# Designing a minibinder against a bacterial methylated-DNA--protein-cysteine methyltransferase

Target sequence: MGDMWLAAEPQGVVASGWTRLEPAPGERERTMGGDALEVAEWAAAELRRYFAGELRSFSVPLAPRGTAFQRAVWDALRSIPFGERVAYRDIAAAVGRPQAVRAVGQANRANPLPVFIPCHRVVGADGRLVGYAGANVDLKAWLLHHEANVLRAQAMA

Starting binder: DVFELFPDRPDAVIVLLRAENREYGVRFTHYYYRPDADGRWRLIRRRTSPVPRLFAERFLELFSR

The predicted pose of the binder on its target:
């Protein structure tokens, strides 16, 4: 998959994704505190814990930009529990637009904060991972498998 | 290019998260970047931690280069 990245501003995490680009050549740190750096450290620590099976929901502030409809869909996604799946129609109903299943799917794919906003927990009516070419299809399956494995390991402990 | 997605965000921090298989086990590193006055992204902080052995293969699958 390459490196994961996130972008933080003082108000919260504004974007995340994956990249294969090399970081710029490093100067040694002269680190100063700041609201955006505190958010970035908080978000990075929560991501580490999530992938280590130690965290099931994110507490770091999220500040995704989008239309009012997109933000309503993304807020509804955040209520899907770790290790669970729902259908697109369930999200459409949750945002008060039960007929807007296709538009919910589009908003779900436009999620600017994958992992933090759990778009991977929404599946098609047949359980198919639709509309995710290349790395995004692989990531969604990986995240669902990861969450199932975390729950399985804890049940066996 | 993630850095090109944020060309005019002087208050932003970008973090790259990488897992590497090292001689002493898998390491997970956070690389923190801020834009300078010229808009170039400069590394300002690096934090490295060991990855729990139970999850080492998963970290390498997702985060390795």
């Amino acid at each position: 998959m390459g490196d994961m990245w996130l972008a933080a501003e003082p108000q919260g995490v504004v974007a995340s994704g994956w990249t294969r680009l090399e970081p710029a050549p490093g100067e040694r740190e002269r680190t100063m505190g700041g609201d955006a750096l505190e958010v970035a450290e908080w978000a990075a620590a929560e991501l580490r814990r999530y992938f280590a099976g130690e965290l099931r929901s994110f507490s770091v502030p999220l500040a995704p930009r989008g239309t009012a409809f997109q933000r309503a869909v993304w807020d509804a996604l955040r209520s899907i529990p770790f290790g669970e799946r729902v259908a697109y129609r369930d999200i459409a109903a949750a945002v008060g637009r039960p007929q807007a299943v296709r538009a919910v799917g589009q908003a779900n794919r436009a999620n600017p904060l994958p992992v933090f906003i759990p778009c991977h927990r929404v599946v098609g009516a047949d359980g198919r991972l639709v509309g995710y070419a290349g790395a995004n299809v692989d990531l969604k399956a990986w995240l669902l498998h990861h969450e199932a494995n975390v729950l399985r390991a804890q049940a066996m402990a | 290019d993630v850095f090109e997605l944020f060309p005019d965000r002087p208050d932003a921090v970008i973090v790259l998260l990488r897992a590497e298989n090292r001689e002493y086990g898998v390491r997970f590193t956070h690389y923190y970047y801020r834009p300078d006055a010229d808009g170039r992204w400069r590394l300002i902080r690096r934090r490295t931690s060991p990855v729990p052995r139970l999850f080492a293969e998963r970290f390498l699958e997702l985060f390795s280069r």

All structures and changes in binding described here are computed, and none has been checked by experiment.

## Mutant 1: F28L

What happens when F28, in the binder's second strand, becomes leucine?

Prediction: The mutant ranks about level with the starting design, which remains the current lead. Both side chains rest against target R48, suggesting that this contact does not need an aromatic ring.

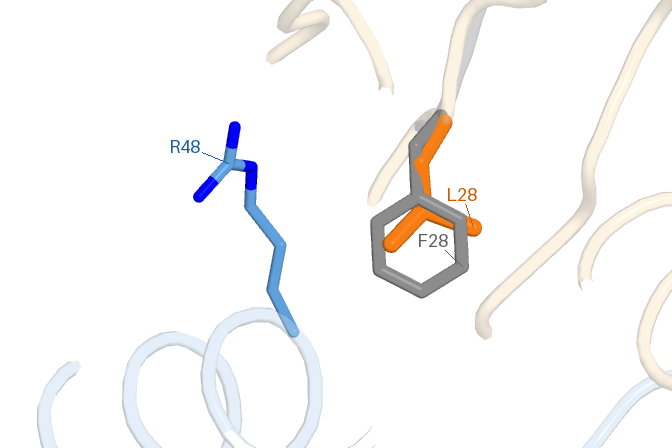
F28L beside target R48, with the old side chain in gray, the new one in orange and target residues in blue. The close-ups each come from a single predicted structure, whose polar contacts are dashed; the text goes by what most predictions agree on, which may be fewer bonds.

## Mutant 2: R47Y

How does the binder fare with tyrosine for R47 in its third strand?

Prediction: Computed binding hardly moves, and R47 stays. The arginine forms a salt bridge with target E41, whereas tyrosine finds no lasting partner. The bridge seems dispensable, perhaps because binder R45 also pairs with E41.

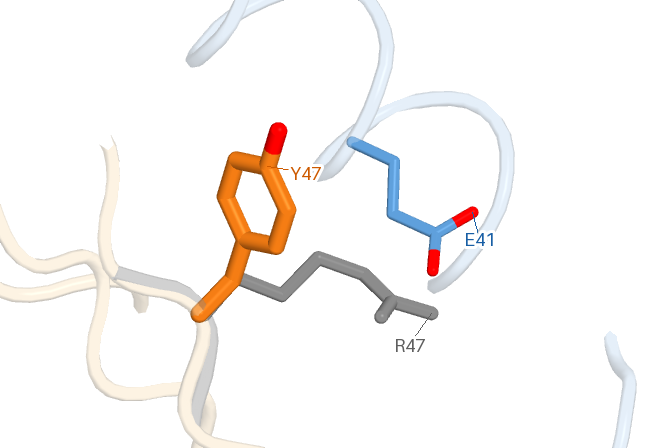
R47Y with target E41.

## Mutant 3: Y32F

What follows from removing the hydroxyl of Y32 in the binder's second strand?

Prediction: The calculation has no clear preference, so the current lead keeps Y32. Tyrosine lies against L37, A40 and E41 on a target helix, and phenylalanine against A40, E41 and A44. The ring appears sufficient to cover this surface.

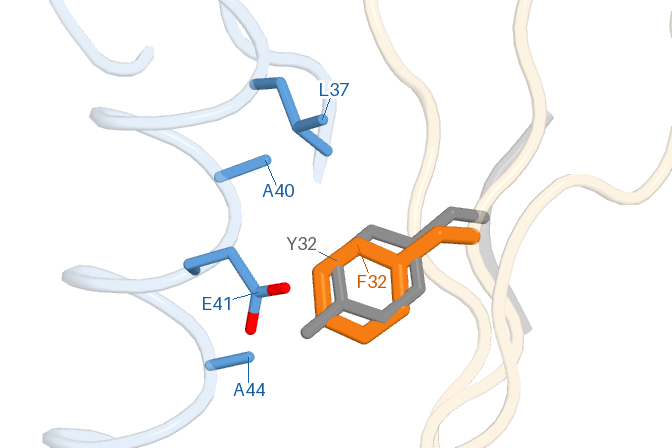
Y32F with target L37, A40, E41 and A44.

## Mutant 4: L43Y

What does tyrosine do in place of L43 in the binder's third strand?

Prediction: The rank is essentially unchanged, and the mutation is set aside. Leucine only grazes target E27. Tyrosine reaches more of the target, including A24, R28 and E29, but just as lightly, which probably adds little.

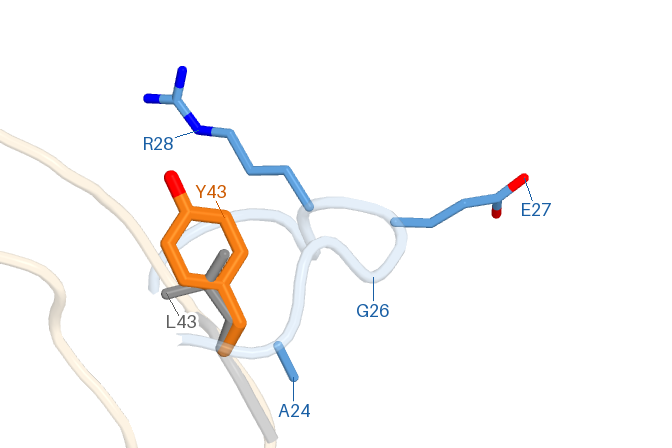
L43Y with target A24, G26, E27 and R28.

## Mutant 5: A12R

How does arginine compare with A12, in the loop before the binder's first strand?

Prediction: The two rank about equally, and A12 is retained. Alanine brushes target A8 and E9. Arginine leans on E9 and forms a salt bridge with it, but also approaches the target's positive R65, so attraction and repulsion may cancel.

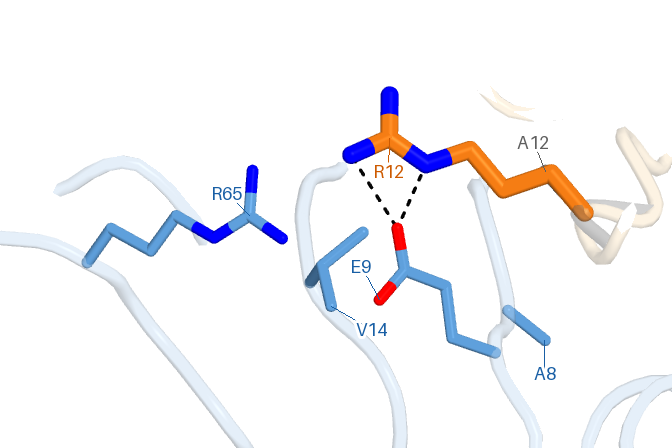
A12R with target A8, E9, V14 and R65.

## Mutant 6: P50E

What happens if glutamate replaces P50 in the binder's third strand?

Prediction: Computed binding holds about steady, leaving the current lead in place. The proline's backbone hydrogen-bonds to target R48, while glutamate makes no persistent contact despite its complementary charge. New contacts elsewhere, including one between binder R58 and target H145, may offset the loss.

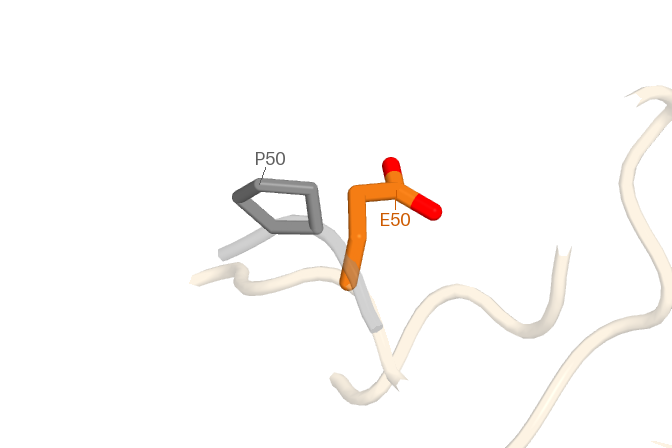
P50E, with no target residue near enough to be drawn.

## Mutant 7: Y32H

How does histidine perform at the binder's second-strand position 32?

Prediction: This mutant ranks lower and is dropped. Histidine still meets target L37 and E41 but misses A40, which both tyrosine and phenylalanine reach. A smaller, more polar ring is probably a poorer cover for this largely nonpolar patch.

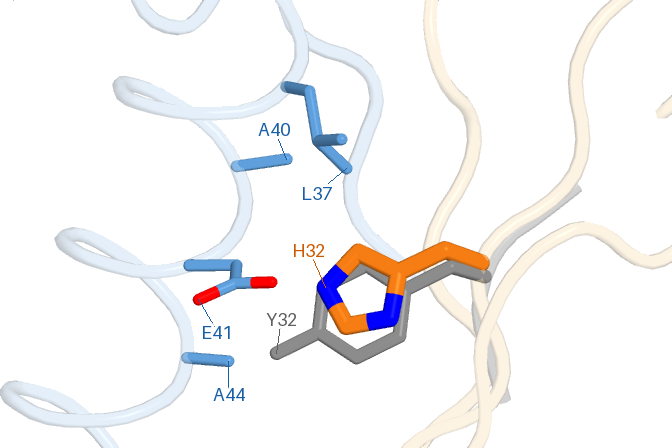
Y32H with target L37, A40, E41 and A44.

## Mutant 8: R58E

What comes of reversing the charge at R58 in the binder's helix?

Prediction: The mutation is neither favored nor disfavored by the calculation, and R58 stays. Both residues lie against target W142, and glutamate also touches and hydrogen-bonds to H146. Contact with the tryptophan may matter more here than the sign of the charge.

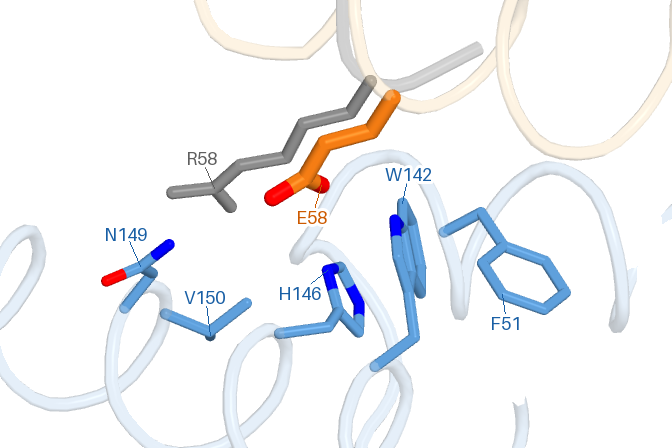
R58E with target F51, W142, H146, N149 and V150.

## Mutant 9: R9S

What if R9, in the binder's N-terminal loop, is shortened to serine?

Prediction: The ranking scarcely shifts, so the current lead stands. Arginine pairs with target E9 but sits near target R65, and serine gives up both interactions. As with A12R, a positive charge beside this mixed pair seems to bring little net benefit.

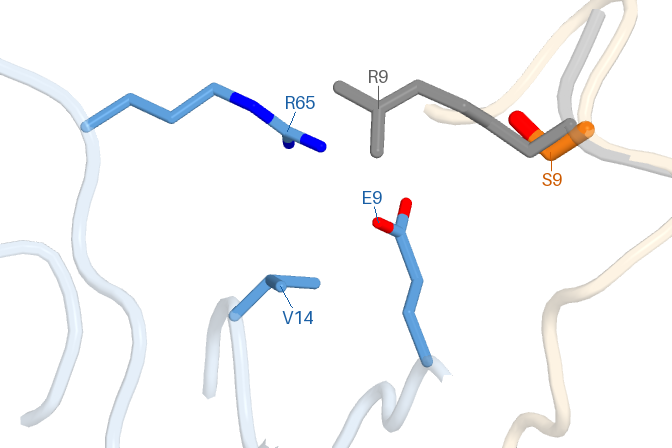
R9S with target E9, V14 and R65.

## Mutant 10: L17F

What does phenylalanine do in place of L17 in the binder's first strand?

Prediction: Computed binding goes up, and this mutant becomes the current lead. Like leucine, phenylalanine shares a backbone hydrogen bond with target M4 and touches M4, W5, A44 and L47. It also reaches L6. The larger ring plausibly fills more of the hydrophobic space between the target's strand and helix.

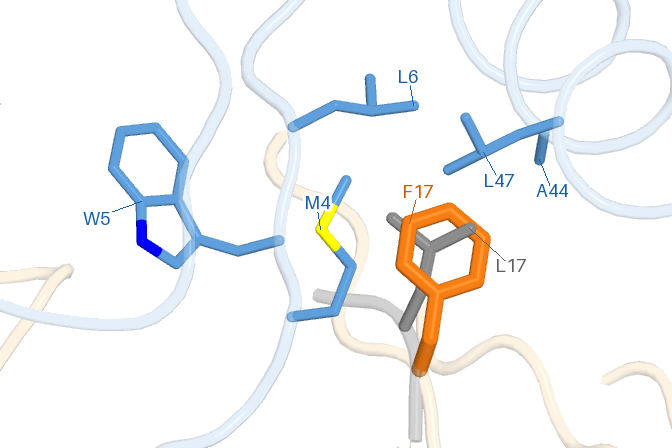
L17F with target M4, W5, L6, A44 and L47.

## Mutant 11: F59L

With F17 in place, what happens when F59 in the binder's helix becomes leucine?

Prediction: The mutant ranks higher and takes over as the current lead, carrying both L17F and F59L. Phenylalanine contacts target F51 and A52, while leucine contacts F51 and W142. Binder F17 also trades target W5 and L6 for R48 and F51. The smaller residue may leave room for F17 to settle against the target helix.

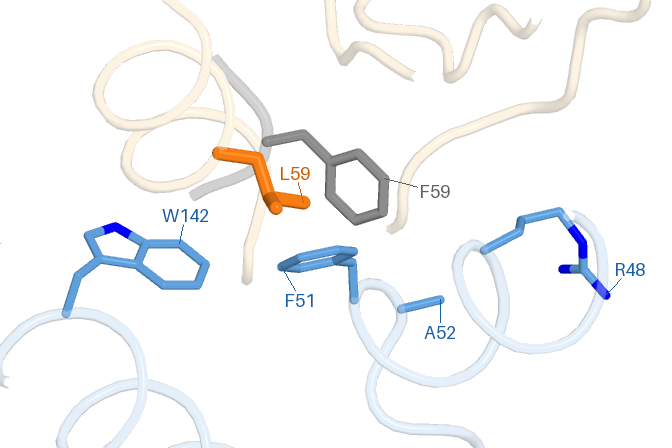
F59L with target R48, F51, A52 and W142.

## Mutant 12: R42V

How does valine compare with R42 in the binder's third strand?

Prediction: There is no clear change in computed binding, and R42 is kept. Arginine forms a salt bridge with target E27 and lies along E29, whereas valine merely skims R28. Ion pairs on flexible loops often add little because water competes for them, which may apply here.

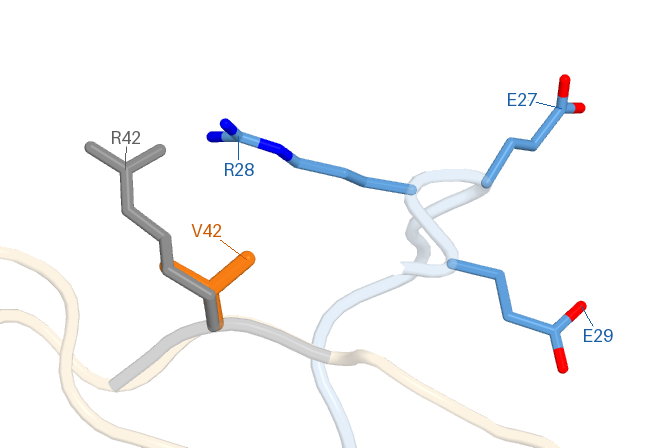
R42V with target E27, R28 and E29.

## Mutant 13: R18K

What happens when lysine replaces R18 in the binder's first strand?

Prediction: The calculation disfavors the mutation, so R18 remains. Arginine forms salt bridges with both D3 and E22 of the target. Lysine keeps D3 and touches P23 but loses E22. Arginine's broad guanidinium group seems better able to span two acids than lysine's single amino group.

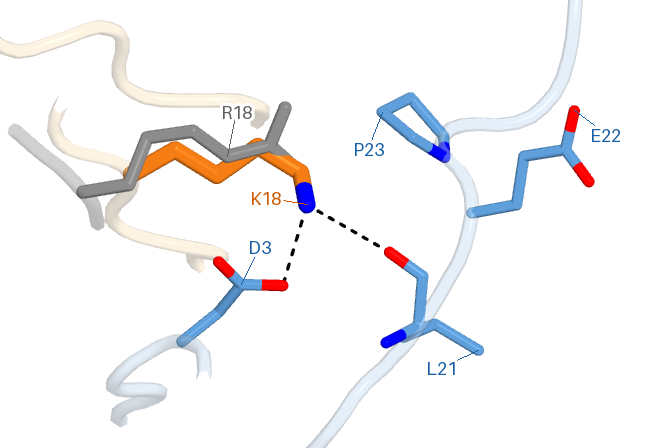
R18K with target D3, L21, E22 and P23.

## Mutant 14: R34Q

What is the effect of glutamine at R34 in the binder's second strand?

Prediction: It ranks much the same as the current lead and is not adopted. Arginine hydrogen-bonds to the backbone of target G33, while glutamine rests on neighboring M32. One modest loop contact apparently substitutes for another.

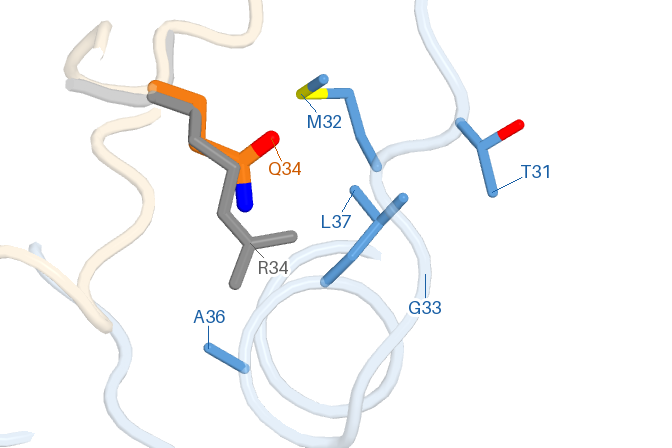
R34Q with target T31, M32, G33, A36 and L37.

## Mutant 15: F6I

How does isoleucine fare in place of F6 in the binder's N-terminal loop?

Prediction: Computed binding goes down, and the current lead keeps F6. Phenylalanine spreads over target W5, A7 and A15, but isoleucine reaches only W5. Being hydrophobic is apparently not enough, as the surface left open by the two small alanines seems to suit a broad ring.

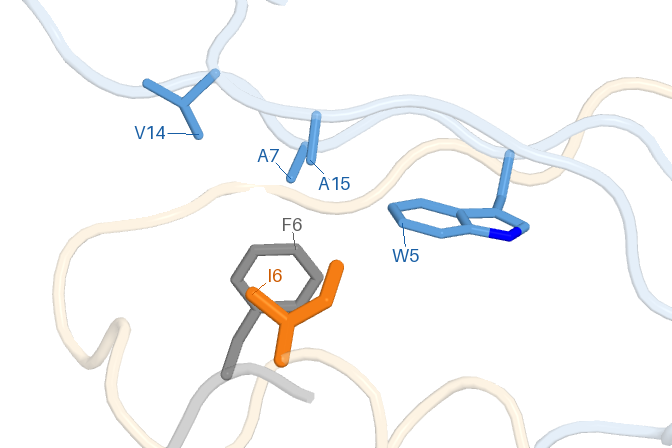
F6I with target W5, A7, V14 and A15.

## Mutant 16: F17Y

What follows from adding a hydroxyl to F17 in the binder's first strand?

Prediction: The mutant ranks below the current lead, and F17 stays. Tyrosine preserves the contacts with target M4, L47, R48 and F51 and adds a hydrogen bond to the R48 backbone. However, binder F28 loses target A52, and binder L62 loses target F51. Burying a polar group and disturbing nearby packing may cost more than the new bond returns.

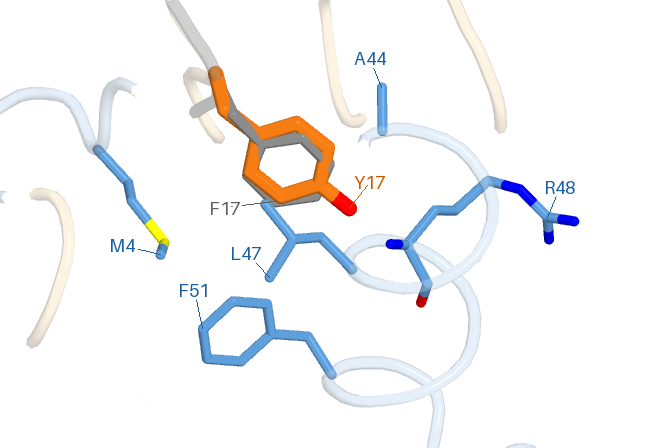
F17Y with target M4, A44, L47, R48 and F51.

## Mutant 17: F6N

What does asparagine do at position 6 of the binder's N-terminal loop?

Prediction: It is disfavored by the calculation and is not carried forward. Asparagine keeps none of phenylalanine's contacts with target W5, A7 and A15, and binder V2, L5 and L16 also lose touch with W5. Together with F6I, this suggests that the ring anchors the loop on the target's sheet.

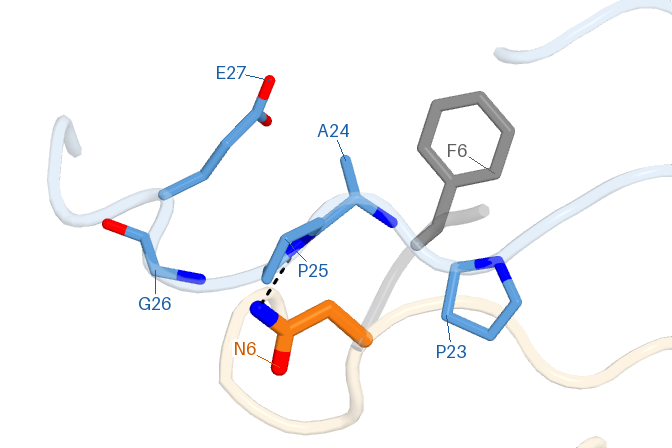
F6N, with the old binder laid onto the new pose, and target P23, A24, P25, G26 and E27.

## Mutant 18: F63Q

What happens when F63 in the binder's helix becomes glutamine?

Prediction: Computed binding goes down, so F63 is retained. Phenylalanine sits against target W18 and F51, whereas glutamine contacts G2 and forms a backbone hydrogen bond with it. Binder F17 also shifts from target R48 and F51 back toward W5, L6 and A44. The polar side chain probably loosens the hydrophobic cluster around F51.

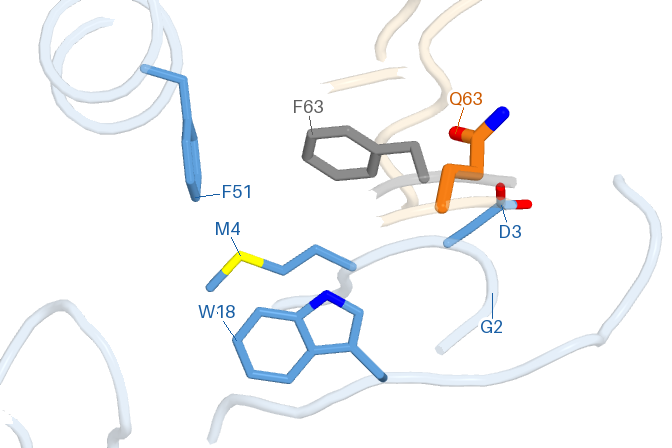
F63Q with target G2, D3, M4, W18 and F51.

## What this target wants from a binder

The best design overall carries L17F and F59L. It ranks far higher than the starting binder, and its interface is predicted with confidence.

Final sequence: DVFELFPDRPDAVIVLFRAENREYGVRFTHYYYRPDADGRWRLIRRRTSPVPRLFAERLLELFSR

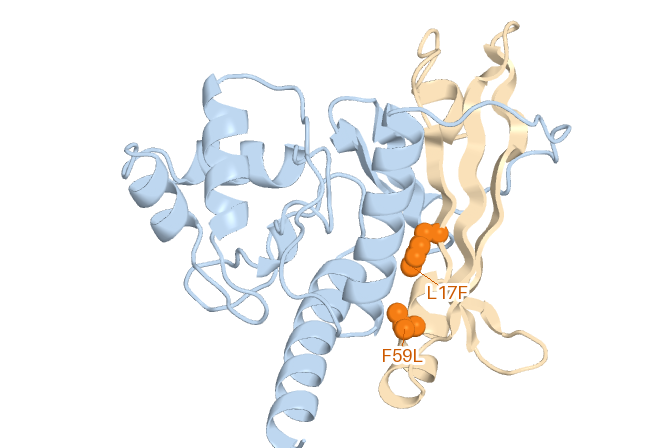
The final complex, with the target in pale blue, the binder in pale orange and the side chains that differ from the start as orange spheres.

The predictions favor a binder that extends the target's sheet, with V13, V15 and F17 making backbone hydrogen bonds to target A8, L6 and M4. Beside this pairing, binder F17, L59, L62 and F63 form a hydrophobic cluster around target F51. Position 17 does best with phenylalanine, ahead of both leucine and tyrosine. With that ring present, position 59 prefers leucine to phenylalanine, while position 63 prefers phenylalanine to glutamine.

Elsewhere, the calculation favors phenylalanine at binder position 6 to cover target W5, A7 and A15, and tyrosine or phenylalanine at position 32 to lie over target A40. At position 18 it favors arginine, which bridges target D3 and E22. The substitutions tried at binder positions 9, 12, 28, 34, 42, 43, 47, 50 and 58 make little difference, even when they add or remove a salt bridge.

On these predictions, avoid polar replacements in the hydrophobic cluster, smaller side chains in place of the rings at 6 and 32, and lysine at 18. An extra hydrogen bond is not expected to make up for poorer nonpolar packing.